User: The target is the osmotically-inducible protein OsmY from Terriglobia: MNMAETLRNDVEQELRWDPSVCAEKIGVSVNDGVVELDGHVGSLFQKWAAERAALRVVNVTSVASEIIVDLPLDDTRTDADIAYAATSHLTWNTQVPDSIKVKVSEAWVTLTGTAEWNFQKDEAERIVRSLSGVTAVVNEIELKPKANALGVKIKIEDALKRDAQIDASNITVETSGAAVTLRGRVHSWRERNDAEHAAFGAPGVASVANLLTVTF

The starting design is a 67-residue minibinder: SVEAKFEVMRELKKIFAILEKEIKKAYRRVRKGDGEGKEILKELLKIKLAYLNIFFDLAEEVAREEQ

Modelled complex:
Amino acid sequence: MNMAETLRNDVEQELRWDPSVCAEKIGVSVNDGVVELDGHVGSLFQKWAAERAALRVVNVTSVASEIIVDLPLDDTRTDADIAYAATSHLTWNTQVPDSIKVKVSEAWVTLTGTAEWNFQKDEAERIVRSLSGVTAVVNEIELKPKANALGVKIKIEDALKRDAQIDASNITVETSGAAVTLRGRVHSWRERNDAEHAAFGAPGVASVANLLTVTF
Amino acid sequence: SVEAKFEVMRELKKIFAILEKEIKKAYRRVRKGDGEGKEILKELLKIKLAYLNIFFDLAEEVAREEQ
């Protein structure tokens, strides 16, 4: 391998190794002794992480960054815009508890609240980290497993509130062991079916009795 | 102290914008065969790496304190 090929390979390896870098979005080339980075990333944090990774590789003395941040940082992007986007995307994802709160300061997103499963904590972070304009994510979600019938009821109620296509205000969730009963009123057959699917999505649910009525 | 670290990181973001502009200028000189551009680019990248190390050290500290 010549010097340029060795350098390119070493930079690529470093980018893959660094957990803060999304290596598949970044291309590496070496031209006239200069390492060139290109690609599209979702935040300035991701761009700077890739550049730092390349610069710390042995024998890399020149880096030219052509990495494009899909939503560039400027003075006109507000924390409110980021908070709205984060809240909307978290609300749409039925795997993320709706008790998760978002706080944004200077494009830093802090996630707080509780989740039963680690994948819920990870999914919330993944959603927010992929948003344009987010500089960093601090994940303070606490893991608090609940393994009882009350926990199942709470999870189903939370899932119903998160689903943008369900008006959960008139839905009652009743649990008995692994059996769930849904009672109340919804506005469409779609809402009725979505509520049933949300109930089946909760861990430990064996059956769902859907007694919801559709009112127009 | 978390607020002070956040303020420093905000100022570093402004510094990076300036450095990136100057690095791009220096790189264009290198592509034109200007030997002085190569030395300028090398020094600018050395400075950028030092500030990037500070930035990511602060980011790690803030993340630990927010946990």
């Amino acid at each position: 391998m010549n010097m340029a090929e060795t350098l390119r390979n070493d930079v690529e390896q470093e980018l893959r190794w660094d957990p803060s870098v999304c290596a598949e979005k970044i291309g590496v080339s070496v031209n006239d002794g200069v390492v060139e980075l290109d690609g599209h990333v979702g935040s300035l944090f991701q761009k700077w992480a890739a550049e730092r990774a390349a610069l710390r590789v042995v024998n890399v003395t020149s880096v030219a960054s052509e990495i494009i941040v899909d939503l560039p940082l400027d003075d006109t992007r507000t924390d409110a815009d980021i908070a709205y986007a984060a809240t909307s995307h978290l609300t749409w994802n039925t795997q993320v508890p709706d008790s998760i709160k978002v706080k944004v300061s200077e494009a830093w997103v802090t996630l707080t609240g509780t989740a039963e499963w680690n994948f819920q904590k990870d999914e919330a972070e993944r959603i927010v980290r992929s948003l344009s304009g987010v500089t960093a994510v601090v994940n303070e979600i606490e893991l608090k497993p609940k393994a009882n019938a009350l926990g199942v009821k709470i999870k189903i109620e939370d899932a119903l509130k998160r689903d943008a296509q369900i008006d959960a205000s008139n839905i009652t969730v009743e649990t008995s062991g692994a059996a769930v009963t849904l009672r109340g009123r919804v506005h469409s057959w779609r809402e009725r079916n979505d509520a049933e699917h949300a109930a089946f999505g909760a861990p430990g649910v064996a059956s769902v009795a859907n007694l919801l009525t559709v009112t127009f | 102290s978390v607020e002070a670290k956040f303020e420093v990181m905000r100022e570093l973001k402004k510094i990076f914008a300036i450095l990136e502009k100057e690095i791009k200028k220096a790189y264009r000189r290198v592509r034109k065969g200007d030997g002085e551009g190569k030395e300028i680019l090398k020094e600018l990248l050395k400075i950028k790496l030092a500030y990037l190390n500070i930035f990511f050290d602060l980011a790690e500290e803030v993340a630990r304190e927010e946990q």

Where does it sit?

Expert: Its two helices lie across a helical stretch of the target that carries Phe45, Lys47, Trp48, Ala49, Glu51, Arg52 and Leu55. They also reach strand residues of the target, including Val34, Glu36, Ser62, Ala64 and Trp108. Every structure and binding outcome here is a prediction, with no experimental measurement behind it. Each mutant is compared with the working design, meaning the best so far, and mutations always refer to the binder.

User: Does p.Asn53Tyr together with p.Val62Trp weaken predicted binding?

Expert: Yes, it is predicted to, so neither is kept. On the binder's second helix, Asn53 hydrogen-bonds to target Arg52 and Val62 rests against target Trp108. Both replacements are much bulkier and may crowd those partners, but the mutant cannot be placed reliably, and the pair does not show which mutation is responsible.

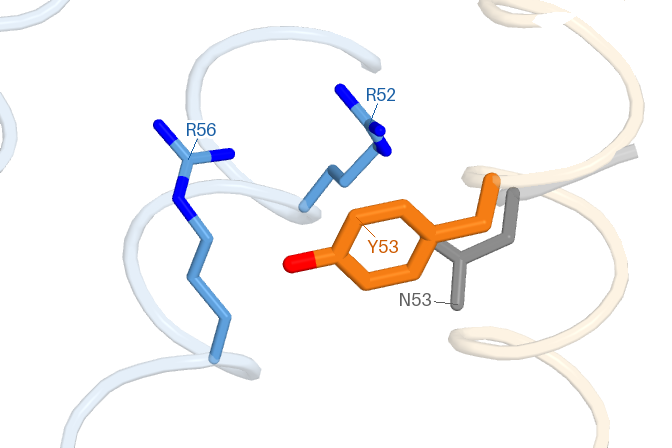
The p.Asn53Tyr mutation is overlaid on the earlier pose near target Arg52 and Arg56, with the old side chain gray, the new one orange and target residues blue. In every panel, a dashed line is a polar contact in that particular model; the description keeps to bonds found in a majority of the models.

User: Any modelled binding penalty from p.Phe56Met?

Expert: Yes, a large predicted penalty. Binder Phe56, on the second helix, nestles among target Phe45, Trp48, Ala49 and Arg52. With methionine, no dependable binding arrangement emerges. It is hydrophobic too, so the site probably needs the broad, rigid ring.

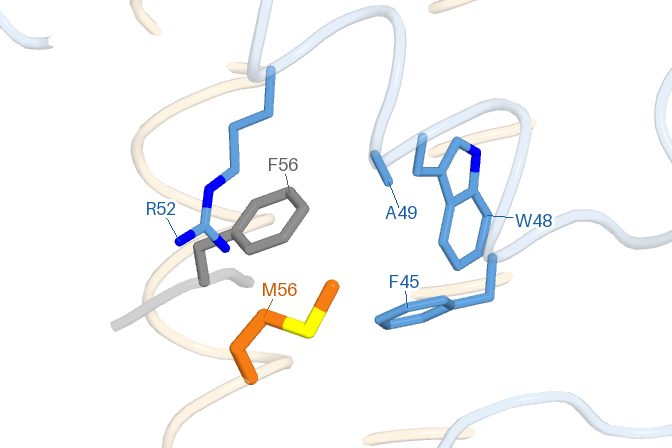
The p.Phe56Met mutation is shown among target Phe45, Trp48, Ala49 and Arg52.

User: Rate p.Glu20Ile for its expected effect on binding.

Expert: Harmful, most likely, and by a wide computed margin. Glu20, on the binder's first helix, forms a salt bridge with target Lys47, though it also lies near the negative charge of target Glu51. Isoleucine removes both attraction and repulsion, and the binder's placement becomes uncertain. The salt bridge may be the more important of the two.

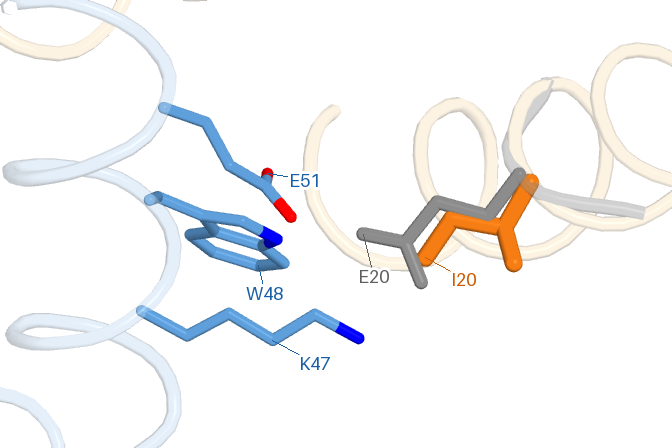
The p.Glu20Ile mutation is overlaid on the earlier pose beside target Lys47, Trp48 and Glu51.

User: Does p.Tyr27Met weaken computed binding?

Expert: No, predicted binding looks unaffected. Binder Tyr27, on the first helix, lies against target Val34 and Ala64 and hydrogen-bonds to target Glu36. Methionine keeps only the Ala64 contact, which suggests that the others add little here. With nothing gained, tyrosine stays.

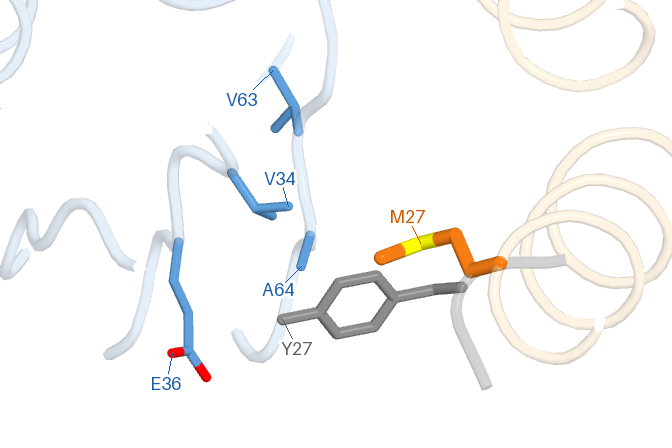
The p.Tyr27Met mutation appears with target Val34, Glu36, Val63 and Ala64.

User: Any predicted penalty from p.Phe6His?

Expert: None is predicted, and no bonus either. Phe6, early in the binder's first helix, touches target Trp108. The more polar histidine has no lasting contact, and the binder shifts position. That ring contact appears dispensable, but the working design stays as it is.

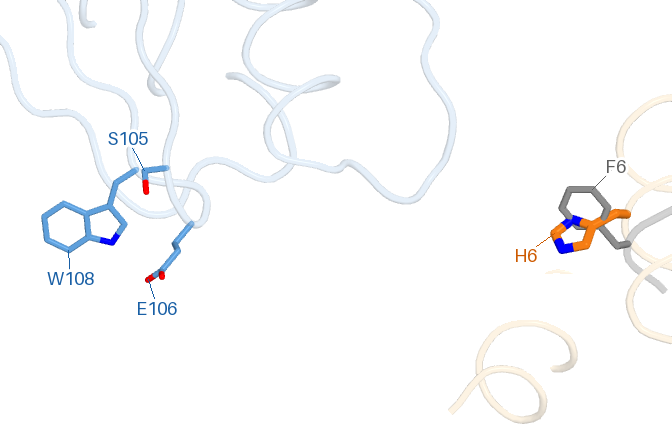
The p.Phe6His mutation is shown near target Ser105, Glu106 and Trp108.

User: How would you rate p.Phe6His combined with p.Phe56Asn?

Expert: Very harmful, according to the prediction. The binder gives up the ring that meets target Trp108 and the ring held among target Phe45, Trp48, Ala49 and Arg52, and it has no trustworthy pose. Since p.Phe6His alone is about neutral, the likelier cause is the small, polar asparagine in a largely hydrophobic site.

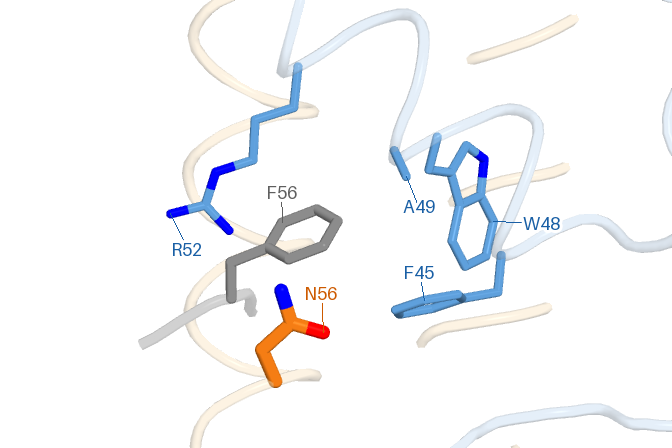
The p.Phe56Asn mutation is drawn with target Phe45, Trp48, Ala49 and Arg52.

User: Does p.Phe56Asp weaken modelled binding?

Expert: Yes, the predicted loss is severe. Aspartate could in principle pair with target Arg52, but no credible complex emerges to support that. It cannot cover target Phe45 and Trp48 as phenylalanine does, and burying a charge is costly. The three replacements at binder position 56 differ in chemistry, so the missing ring is their likely common problem.

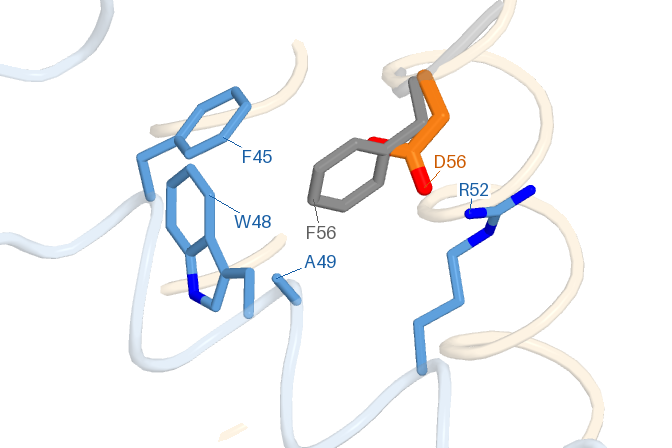
The p.Phe56Asp mutation is overlaid on the earlier pose among target Phe45, Trp48, Ala49 and Arg52.

User: Any expected binding penalty from p.Gln67Asn?

Expert: None, and no computed gain, so it is not adopted. The binder's last residue sits in a loop and only grazes target Glu140, whether it is glutamine or asparagine. The pose moves, but shortening so peripheral an amide seems to matter little.

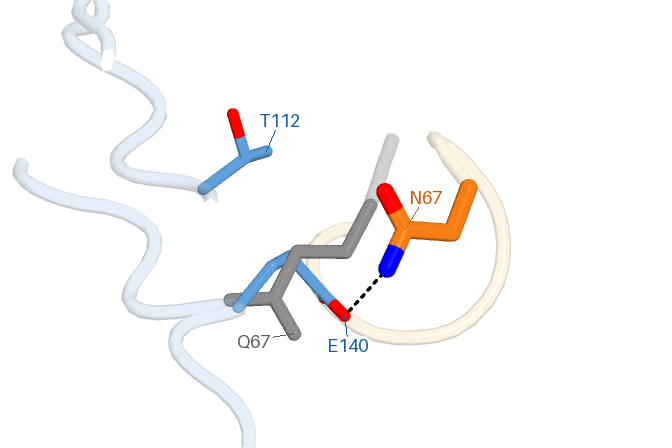
The p.Gln67Asn mutation is shown near target Thr112 and Glu140, with the old binder overlaid on the new pose.

User: Rate p.Phe16Glu as a change to predicted binding.

Expert: Harmful, most likely, as modelled. Binder Phe16, on the first helix, leans on target Trp48, and with glutamate the pose is left in doubt. A carboxylate prefers water or a positive partner, so it is probably a poor substitute for a ring against tryptophan.

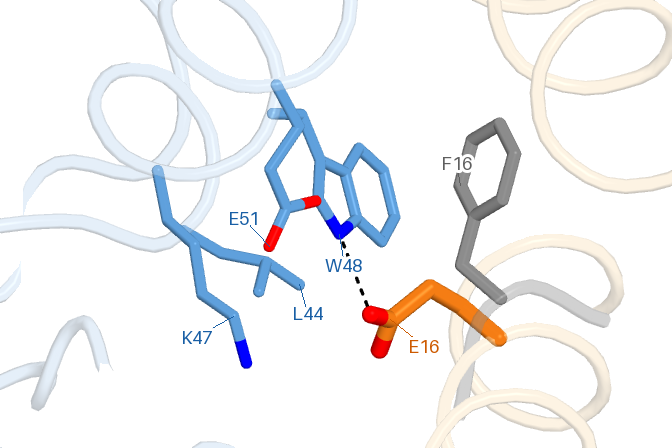
The p.Phe16Glu mutation appears beside target Leu44, Lys47, Trp48 and Glu51.

User: Does p.Glu66Met weaken predicted binding?

Expert: No, it is predicted to strengthen it. Glu66, at the end of the binder's second helix, has no stable partner on the target, whereas methionine settles against target Trp108. Its flexible, sulfur-containing side chain suits an aromatic face and plausibly extends the hydrophobic interface. This mutant becomes the working design.

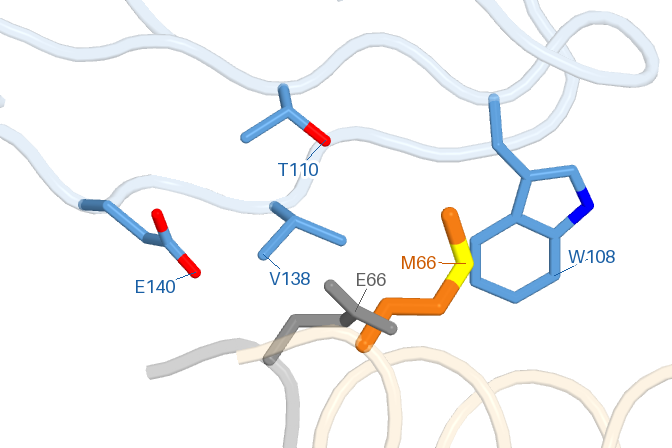
The p.Glu66Met mutation is shown with target Trp108, Thr110, Val138 and Glu140.

User: Any computed penalty from adding p.Val62Trp to that?

Expert: Yes, a penalty is predicted, so valine stays. Tryptophan at binder position 62 still meets target Trp108, as valine does, but binder Phe6 loses its own contact with that residue. The larger side chain may disturb the fit around Trp108 more generally, since losing the Phe6 contact has no evident cost in p.Phe6His.

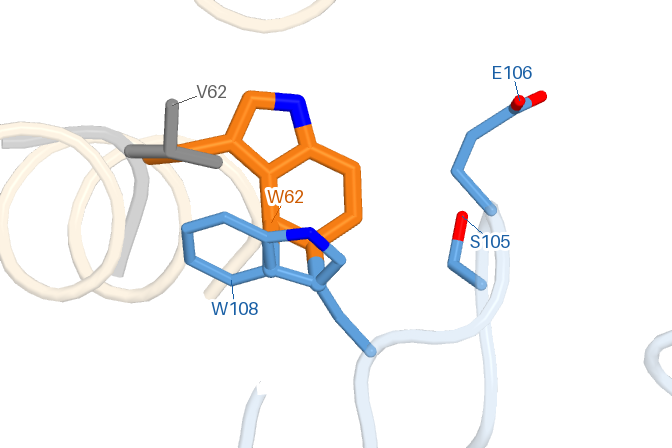
The p.Val62Trp mutation is drawn beside target Ser105, Glu106 and Trp108.

User: How does p.Leu41Tyr rate?

Expert: Neutral, most likely, for predicted binding. Binder Leu41, on the second helix, just brushes target Ser62. Tyrosine sits more fully against it and hydrogen-bonds to the backbone of target Val63, while binder Leu49 and Ala59 gain contacts with target Arg52 and Phe45, respectively. However, binder Glu20 loses its salt bridge to target Lys47, and binder Tyr27 loses its packing with target Val34 and its hydrogen bond to target Glu36. Gains and losses apparently cancel, and leucine stays.

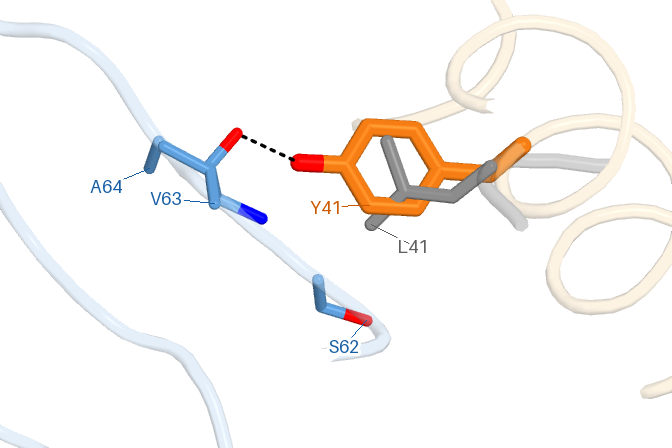
The p.Leu41Tyr mutation appears alongside target Ser62, Val63 and Ala64.

User: Does p.Phe55Tyr with p.Gln67Met weaken modelled binding?

Expert: No, the pair strengthens predicted binding, and both join Met66 in the working design. Tyr55, on the binder's second helix, lies against target Phe45 and Trp48 just as phenylalanine does. Binder Gln67 by now rests on target Val138 and Glu140; methionine keeps those contacts and adds a backbone hydrogen bond to Glu140. A better-seated tail could explain the gain, but neither mutation is tested alone, so neither can take the credit.

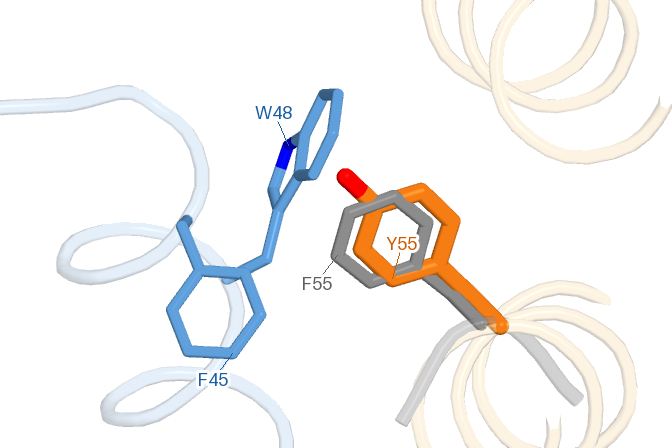
The p.Phe55Tyr mutation is shown with target Phe45 and Trp48.

User: Any predicted penalty from p.Leu45Glu plus p.Val62Tyr?

Expert: Yes, a heavy one is predicted. Binder Leu45, on the second helix, touches target Leu55 and Ser62, while binder Val62 meets target Trp108. The double mutant has no convincing placement. Tyrosine may be too bulky, as tryptophan seems to be there, and glutamate may bring a charge where it is poorly accommodated, but their effects cannot be separated.

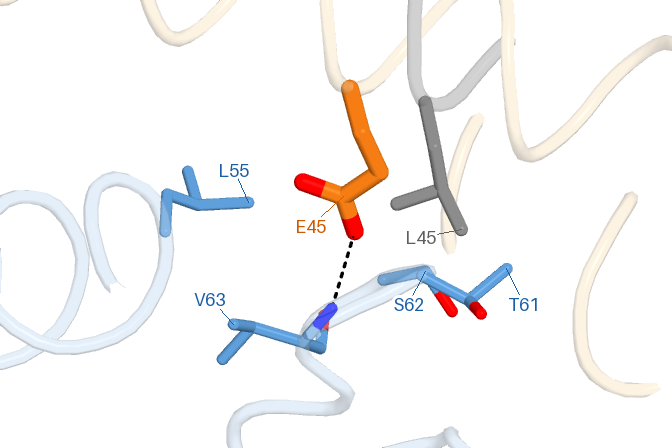
The p.Leu45Glu mutation is drawn near target Leu55, Thr61, Ser62 and Val63.

User: Rate p.Asn53Ser for its computed effect on binding.

Expert: Harmful, most likely, with a large predicted drop. Binder Asn53 hydrogen-bonds to target Arg52, whereas the shorter serine holds no consistent contact. Elsewhere, binder Met9 gains a contact with target Trp108, and binder Met67 loses one with target Val138. Asparagine's amide probably has the reach and geometry for the arginine, which would also fit the earlier pair containing p.Asn53Tyr.

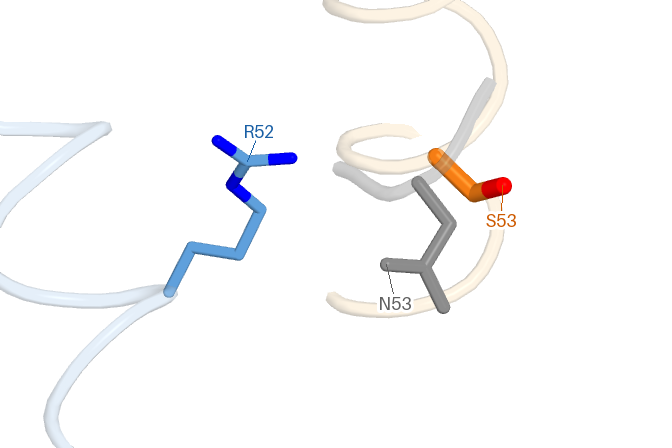
The p.Asn53Ser mutation is shown beside target Arg52.

User: Does p.Leu49Met weaken expected binding?

Expert: No, modelled binding looks much the same, so leucine stays. Binder Leu49, on the second helix, touches target Leu55 in the working design. Methionine also reaches target Arg52 and Arg56, but binder Met67 slips off target Val138. Touching more residues need not bring a net gain.

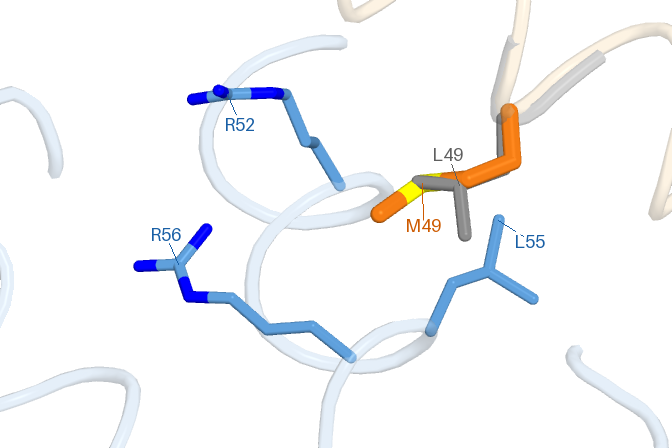
The p.Leu49Met mutation appears with target Arg52, Leu55 and Arg56.

User: Any modelled binding penalty from p.Leu45Ser?

Expert: None; it's a predicted bonus, and Ser45 enters the working design. It trades leucine's packing against target Leu55 and Ser62 for a hydrogen bond to the backbone of target Val63. Binder Lys38 gains a hydrogen bond to the backbone of target Asp32, and binder Leu41 and Leu52 gain contacts with target Val34 and Glu51, respectively. Binder Glu20 loses a hydrogen bond to target Trp48 but also escapes the like charge of target Glu51. A small polar side chain may let the helix settle better against the target's strands.

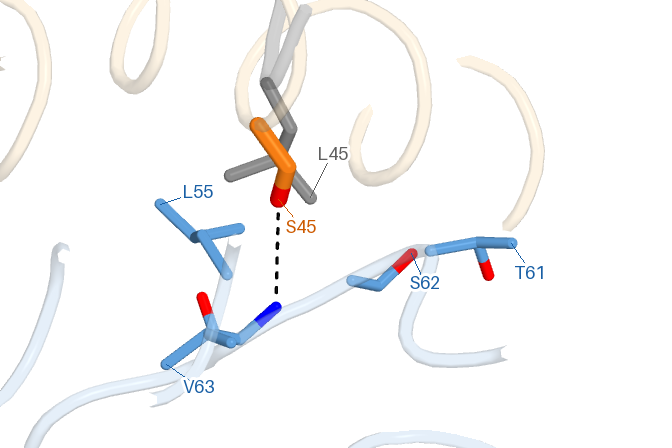
The p.Leu45Ser mutation is drawn near target Leu55, Thr61, Ser62 and Val63.

User: How would you rate p.Glu3His with p.Phe6Tyr?

Expert: Neutral, most likely, going by the prediction, so neither is kept. Binder position 3, on the first helix, makes no persistent target contact with either side chain. At binder position 6, tyrosine lies against target Glu106 and Trp108 as phenylalanine does, with no evident role for its hydroxyl.

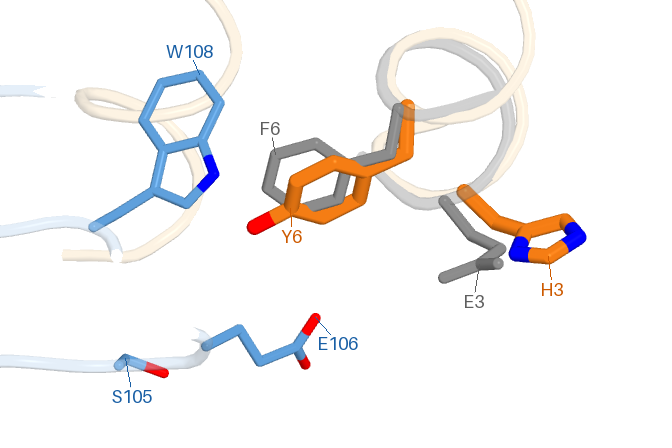
The p.Phe6Tyr and p.Glu3His mutations are shown with target Ser105, Glu106 and Trp108, with the old binder overlaid on the new pose.

User: Which design comes out best overall?

Expert: The one carrying p.Leu45Ser, p.Phe55Tyr, p.Glu66Met and p.Gln67Met. It is predicted to bind far better than the start, and its interface is modelled with confidence.

Its sequence is: SVEAKFEVMRELKKIFAILEKEIKKAYRRVRKGDGEGKEILKELSKIKLAYLNIYFDLAEEVAREMM

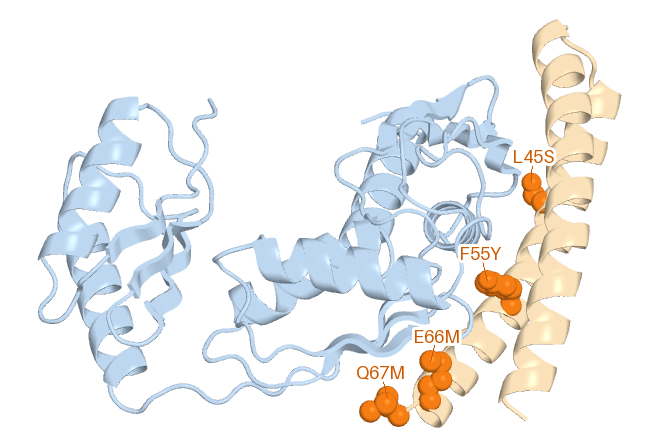
The whole final complex shows the target in pale blue and the binder in pale orange, with side chains that differ from the start as orange spheres.

User: What does this target want from a binder?

Expert: The predictions favor aromatic rings around target Phe45 and Trp48: binder Phe56 above all, along with Phe16 and a ring at position 55. They also favor two polar partners beside that patch, binder Glu20 for target Lys47 and binder Asn53 for target Arg52.

At target Trp108, they favor a compact valine at binder position 62 and methionine at 66. Beside the backbone of target Val63, a small hydrogen-bonding serine at binder position 45 does better than leucine. Binder Tyr55 and Met67 are supported only as a pair, while binder positions 3, 6, 27, 41 and 49 tolerate the replacements tried without benefiting.

On the binder, the predictions argue against removing the ring at 56, putting an acid at 16, swapping the charge at 20 for a hydrophobic side chain, shortening Asn53 or placing a large aromatic at 62.